# Tuning a minibinder against a Roadblock/LAMTOR2 domain protein

The target is a Roadblock/LAMTOR2 domain-containing protein from Gemmatimonadota, possibly just one domain of it. Its site combines two largely nonpolar helical stretches with a short strand and nearby loops.

Target sequence: MTDPTVAEAWVAAPLRRLKEDARLISGVLLYPTGRAVGQFGFSNAADVMSICALTSAINASSRELGRQLDGKPFYELHHAGADRQVFMARATSGGQEFLFVGVFDRESSLGVVEIYFAEFQKALEKLRPEKQVPVPGPSGDFEGELNRSLDALFGPIGKR

The starting binder has 76 residues, forming an N-terminal loop and three helices: SYYSLEDFGLSPEEVRKMLSEFIEMIENSGQLQAVKAAINELMYQAARAKSPEIRQAIIDAIYRLRKIYLKYKKQQ

A model of the two together, with the target as the first chain:
Amino acid sequence: MTDPTVAEAWVAAPLRRLKEDARLISGVLLYPTGRAVGQFGFSNAADVMSICALTSAINASSRELGRQLDGKPFYELHHAGADRQVFMARATSGGQEFLFVGVFDRESSLGVVEIYFAEFQKALEKLRPEKQVPVPGPSGDFEGELNRSLDALFGPIGKR
Amino acid sequence: SYYSLEDFGLSPEEVRKMLSEFIEMIENSGQLQAVKAAINELMYQAARAKSPEIRQAIIDAIYRLRKIYLKYKKQQ
């Protein structure tokens, strides 16, 4: 698993560099809605899906906590476990927001991760293809959009 | 690749088992946003599934997650 697995080719090199320079064990880049964009260090799609869903939820709660405590969203979190640590942060490129979650141990540190994450952020800003359409963030009409999408893609759904 | 559940070589039965375990984890989280994110990912996967059997397994999982979503929304 030396090279990242990506949905969009342009993120592969930045993710590989971040992994190597910050000595991350694993990581996932995702849209805030929970859709994975690229990953490294996972061998199984269900694990990536689970991390994306949980990170999306944690990000939403963390932003609200920031609003409650500091008047503005928190955009970065760090969890220091006994052996493993988790870094979660927002990244942006060309108006598109992303979330990153990375795992590291004693081979690295939060300070090292933050330095190379800043380089990663710069790389994303330079590399995003100008023709990509931004992916919208979470919608206030989630239920309506879901029902319409299910009808459009798979035919009428039953009750609820 | 993680773009499609079919890329892992799983049978439709194996996909259904994996999705059931995933849904259980999402439900155990108790987080409405995790349910919404899971639905968004599975919608993406369903739109790209080539096997009708795998596509249907994903659709069934989406409907199960939708029920969980509606349960949590009703509790708010």

All structures and binding effects here come from computation, not measurement. Each round makes swaps in the binder and compares the result with the reference, meaning the best design so far.

## The N-terminal loop and its neighbors

Round 1 combines Phe8Trp in the loop with Met25Arg in helix 1, and computed binding goes up. Phe8 rests on target Ala45, while the larger tryptophan also covers Ser43, Asn44 and Val48. Arg25 trades methionine's packing on target Ser50 and Leu54 for a salt bridge to Asp47. Either could help, and both enter the reference.

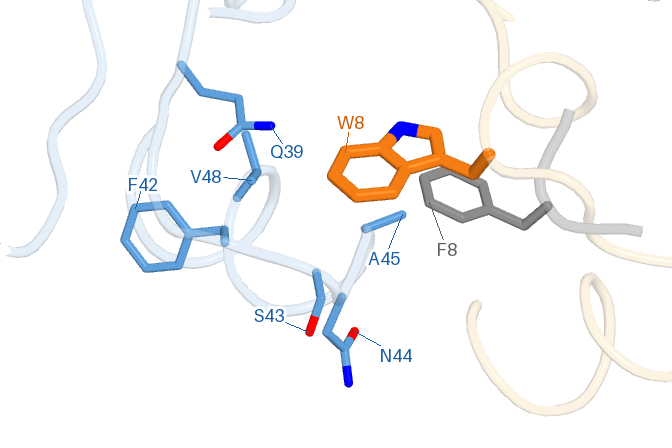
Phe8Trp beside target Ser43, Asn44, Ala45 and Val48, with the old side chain gray, the new one orange and target residues blue. Only one of the repeated predictions is pictured each time, with dashes for its possible hydrogen bonds; a bond that most other predictions lack is treated as absent in the text.

Round 2 tries Tyr2Glu in the loop, which also raises computed binding and is kept. Tyrosine only grazes target Val6 and Ala7, and glutamate only Ala7, so direct contacts explain little. The loop may settle differently, since binder Tyr3 now reaches target Ala36 and binder Leu5 reaches Met49.

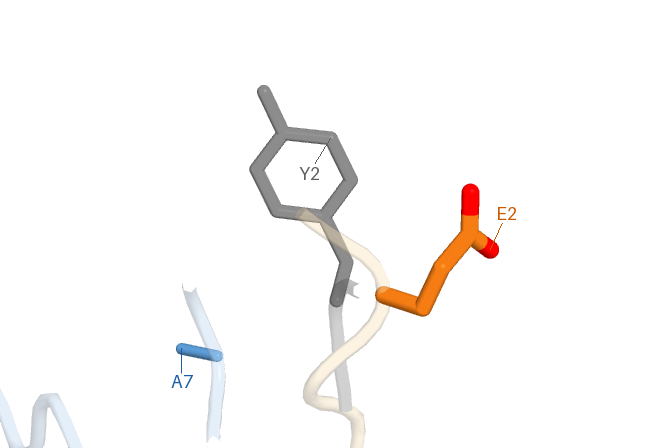
Tyr2Glu near target Ala7.

## The center of the interface and its flanks

With Ala37Leu and Glu41Asp, both in helix 2, round 3 sends computed binding sharply down. Leucine extends alanine's contact with target Ala53 to Thr33, Ser56 and Ala57. The shorter aspartate, however, loses Glu41's packing on target Arg35 and Met49 and its hydrogen bond to the Ala36 backbone. Crowding, lost reach or both may be responsible.

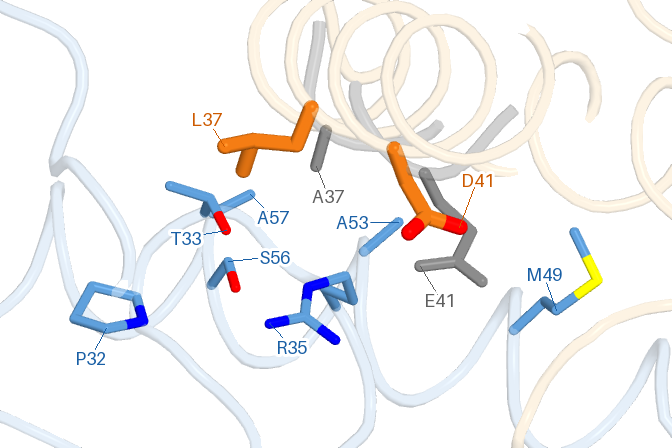
Ala37Leu and Glu41Asp among target Thr33, Arg35, Met49 and Ala53.

Round 4 pairs Glu41Pro in helix 2 with Leu70Gln in helix 3. Computed binding falls steeply, and the complex cannot be placed reliably. Proline could distort the helix and cannot supply Glu41's hydrogen bond. Leu70 only brushes target Glu143 in the reference, though replacing it might disturb the binder's own packing.

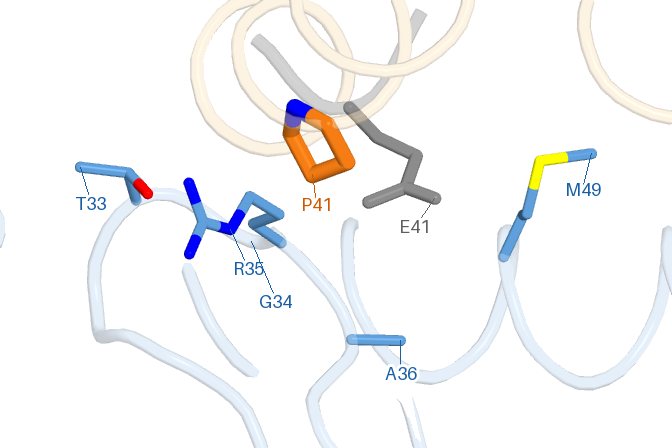
Glu41Pro overlaid on the reference pose, near target Arg35, Ala36 and Met49.

In round 5, Tyr3Phe in the loop and Asp60Glu in helix 3 leave computed binding about level. Phenylalanine retains tyrosine's contacts with target Val6, Ala7 and Ala36 and adds Thr5 and Gln39. Position 60 loses its faint touch on target Arg160, and binder Leu5 and Glu41 slip off Met49, so gains and losses may cancel. The reference stays.

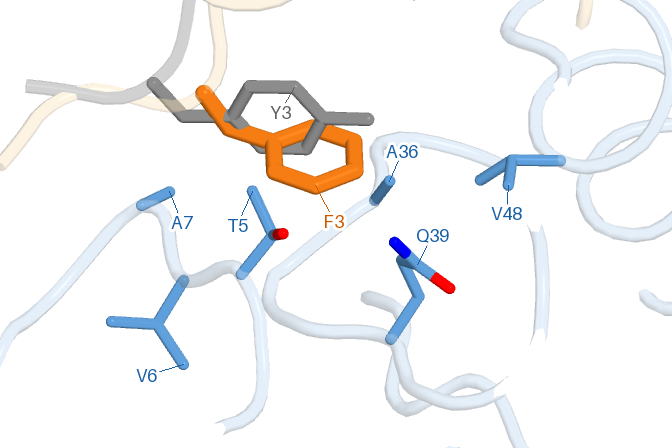
Tyr3Phe against target Thr5, Val6, Ala7, Ala36 and Gln39.

Round 6 puts Lys36Phe and Ala47Ile into helix 2, and computed binding drops a long way. Phe36 keeps lysine's contact with target Phe142 and adds Pro136 and Gly137, while Ile47 reaches Leu153 where alanine has no steady partner. These additions don't explain the drop, although binder Leu5 again leaves target Met49.

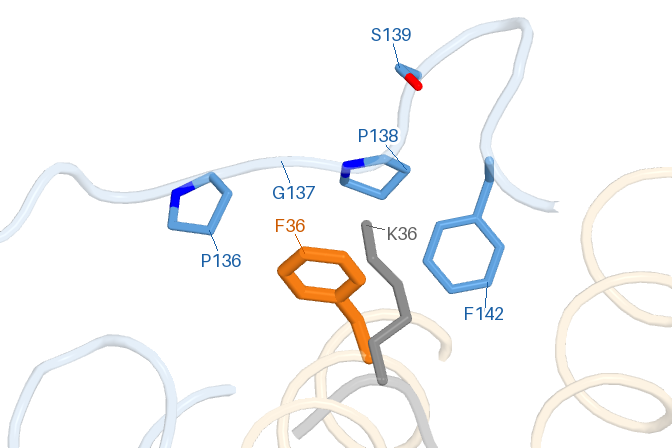
Lys36Phe near target Pro136, Gly137 and Phe142.

Met43Pro in helix 2 and Ile62Thr in helix 3 make up round 7, where computed binding is far lower. Met43 lies across target Leu146, Ser149, Leu150 and Phe154, whereas proline meets only Leu153. Thr62 keeps isoleucine's contact with target Leu150 and adds Phe154, but brings a hydroxyl to a greasy surface. Lost nonpolar packing and a strained helix are plausible causes.

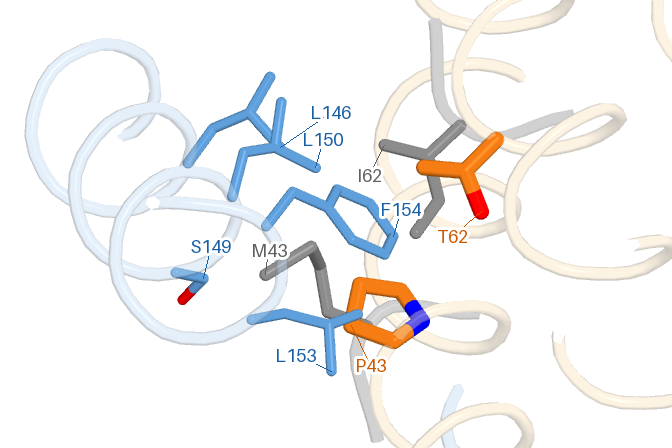
Met43Pro and Ile62Thr facing target Leu146, Leu150, Leu153 and Phe154.

## Helix 1 and the adjoining loop

Round 8 tests Met18Gln alone in helix 1, and computed binding goes down. Methionine packs against target Ala45, Ala46 and Met49. Glutamine instead hydrogen-bonds to the backbone of those alanines, which in this setting apparently does not repay the lost packing.

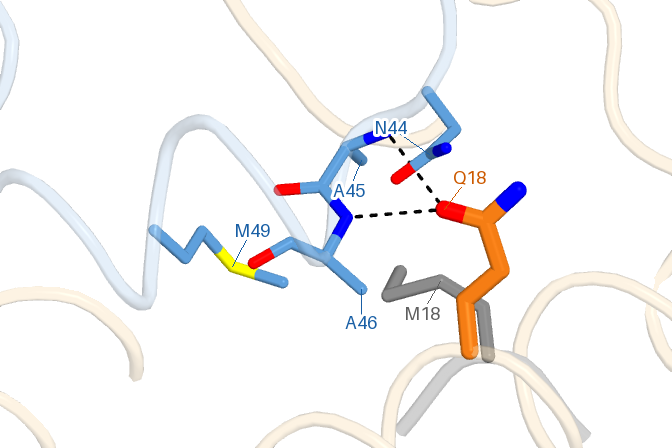
Met18Gln beside target Ala45, Ala46 and Met49.

Round 9 makes two helix 1 swaps, Met18Ala and Phe22Met, and lowers computed binding. Alanine scarcely reaches target Ala46, giving up most of Met18's footprint. Met22 retains the ring's contacts with target Met49 and Ser50 and adds Ala46, but the pair probably fills this area less well.

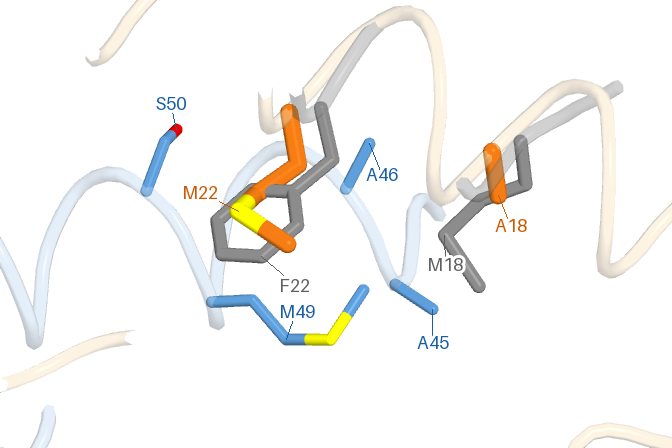
Met18Ala and Phe22Met facing target Ala45, Ala46, Met49 and Ser50.

For round 10, Phe22Trp in helix 1 joins Ala38Phe in helix 2. Computed binding goes far down, with no trustworthy arrangement of the complex. In the reference, Phe22 already sits against target Met49 and Ser50, and Ala38 just brushes Ala53. Enlarging both may overfill the space.

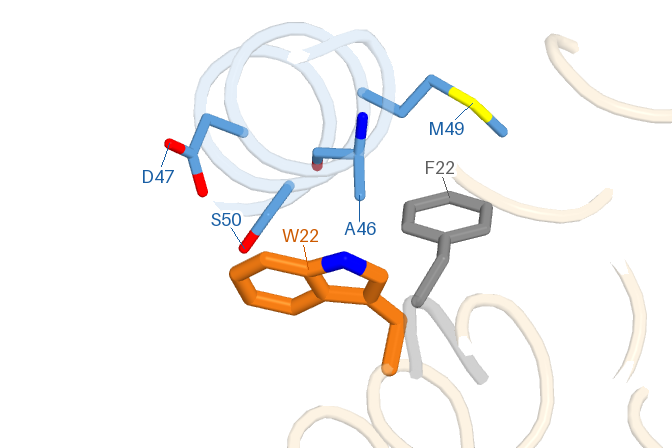
Phe22Trp near target Ala46, Asp47, Met49 and Ser50.

Round 11 brings Tyr3Phe and Met18Gln together, and computed binding rises. Beyond tyrosine's footprint, Phe3 now covers target Thr5 and the strand residues Val37, Gly38 and Gln39. Gln18 gives up methionine's contact with target Met49, but bonds to the Ala45 and Ala46 backbone and packs on Asn44 and Ala46. Neither swap brings a gain in its earlier round, so they may cooperate in seating this end of the binder. Both join the reference.

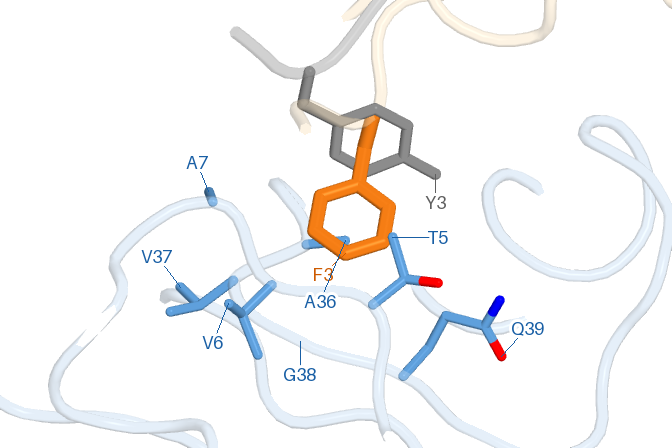
Tyr3Phe along target Thr5 to Ala7 and Ala36 to Gln39.

## Around the rim

Round 12 introduces Asp7Ser in the loop and Gln33Glu in helix 2, giving a large fall in computed binding. Neither residue at position 7 holds a steady contact, and Glu33 rests on target Ala57 just as glutamine does. The effect may be indirect, as binder Phe3 loses target Val37 and Gly38 and binder Leu5 loses Ala45.

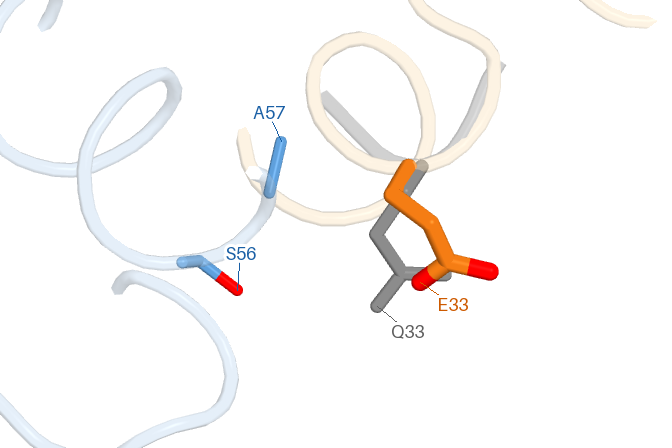
Gln33Glu beside target Ser56 and Ala57.

Round 13 takes Gln33Glu by itself, and computed binding is essentially unchanged. The contact with target Ala57 persists, and a salt bridge appears between binder Asp60 and target Arg160 without evident benefit. This points to Asp7Ser, alone or in combination, as the trouble in round 12, perhaps because aspartate helps shape the loop. The reference keeps Gln33.

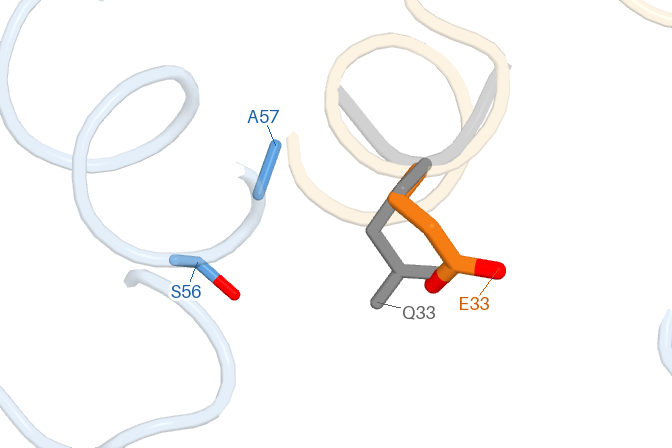
Gln33Glu near target Ser56 and Ala57.

Round 14 reverses two charges, with Lys17Glu in helix 1 and Glu53Lys in helix 3. Computed binding holds roughly steady. Neither position engages the target consistently before or after, which likely explains the tolerance, and neither swap is kept.

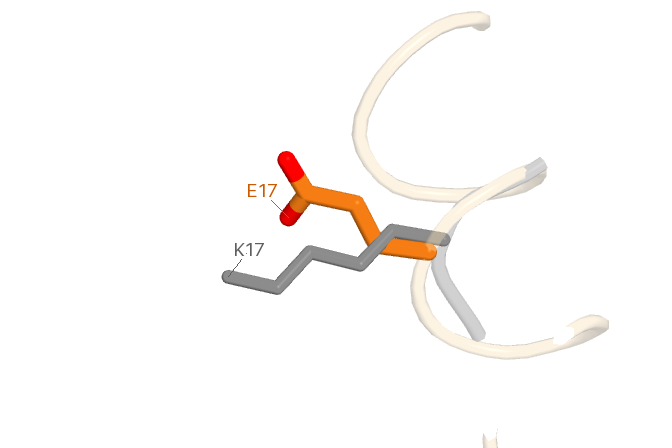
Lys17Glu, with no target residue close enough to show.

After Ile26Thr in helix 1 and Lys73Arg in helix 3, computed binding in round 15 is much lower. Threonine loses isoleucine's light touch on target Ser50 and Ala53, and might also weaken the binder's core. Arginine preserves the charge but not Lys73's salt bridge to target Glu143. Either swap could account for the fall.

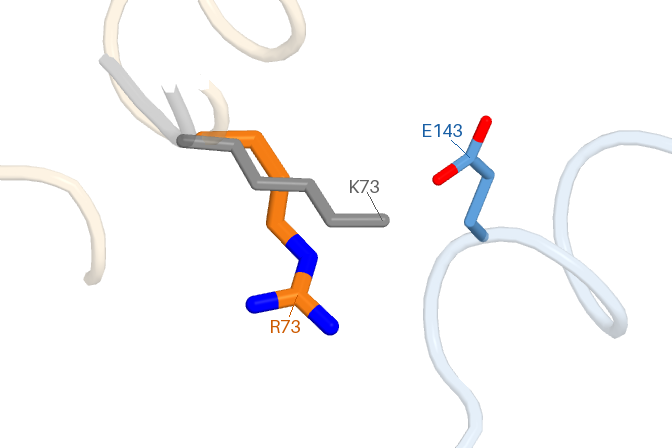
Lys73Arg near target Glu143.

Round 16 trims the loop with Leu5Ala, and computed binding declines. Leucine lies against target Ala45 and Met49, while alanine hardly reaches Ala45, and binder Arg25 also stops packing on Ser50. The longer nonpolar side chain seems to help anchor the loop.

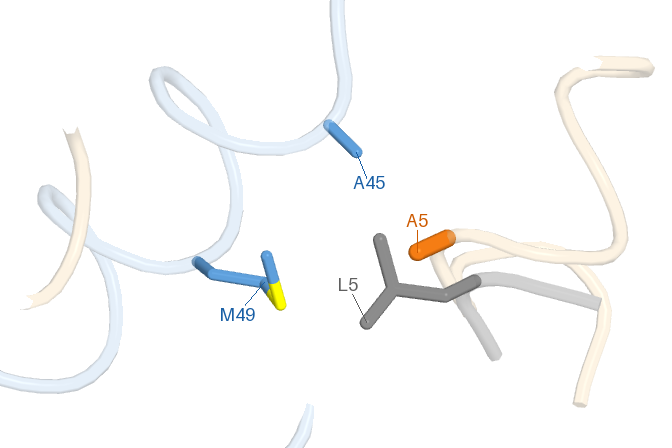
Leu5Ala beside target Ala45 and Met49.

## What this target wants

The best design comes from round 11 and carries Tyr2Glu, Tyr3Phe, Phe8Trp, Met18Gln and Met25Arg. Its computed binding is far above the starting design's, and its interface is predicted with confidence.

Final sequence: SEFSLEDWGLSPEEVRKQLSEFIERIENSGQLQAVKAAINELMYQAARAKSPEIRQAIIDAIYRLRKIYLKYKKQQ

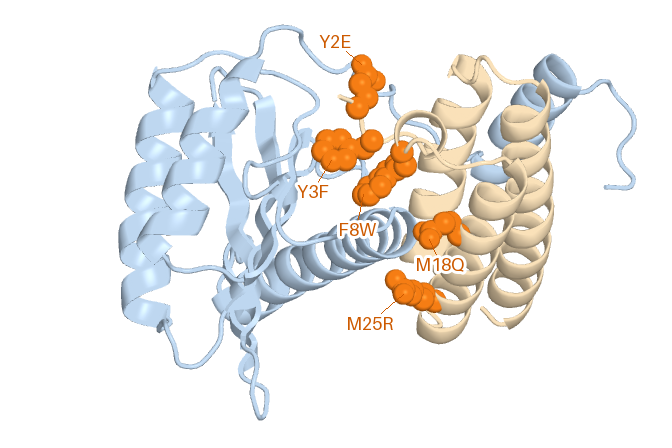
The final complex, with the target pale blue, the binder pale orange and side chains that differ from the start as orange spheres.

The predictions favor a well-seated N-terminal loop, with binder Phe3 along the target's strand, Leu5 on Ala45 and Met49, and Trp8 over Ser43 to Ala45 and Val48, supported by Glu2 and Asp7. In helix 1, they favor Phe22 on target Met49 and Ser50, Arg25 opposite Asp47, and a backbone-bonding Gln18 when Phe3 accompanies it.

Across the interface, the preferred model covers target Phe142, Leu146, Leu150 and Phe154 with the nonpolar or aromatic binder residues Ile39, Met43, Ile59, Ile62, Tyr63 and Tyr69. Binder Arg66 and Lys73 supply polar links to target Asn147 and Glu143.

The predictions argue against shrinking Leu5 and, from paired swaps only, against prolines in helix 2, extra bulk at binder positions 22, 36 to 38 and 47, threonine at 26 or 62, and assuming that like-charge swaps at 41 or 73 are harmless.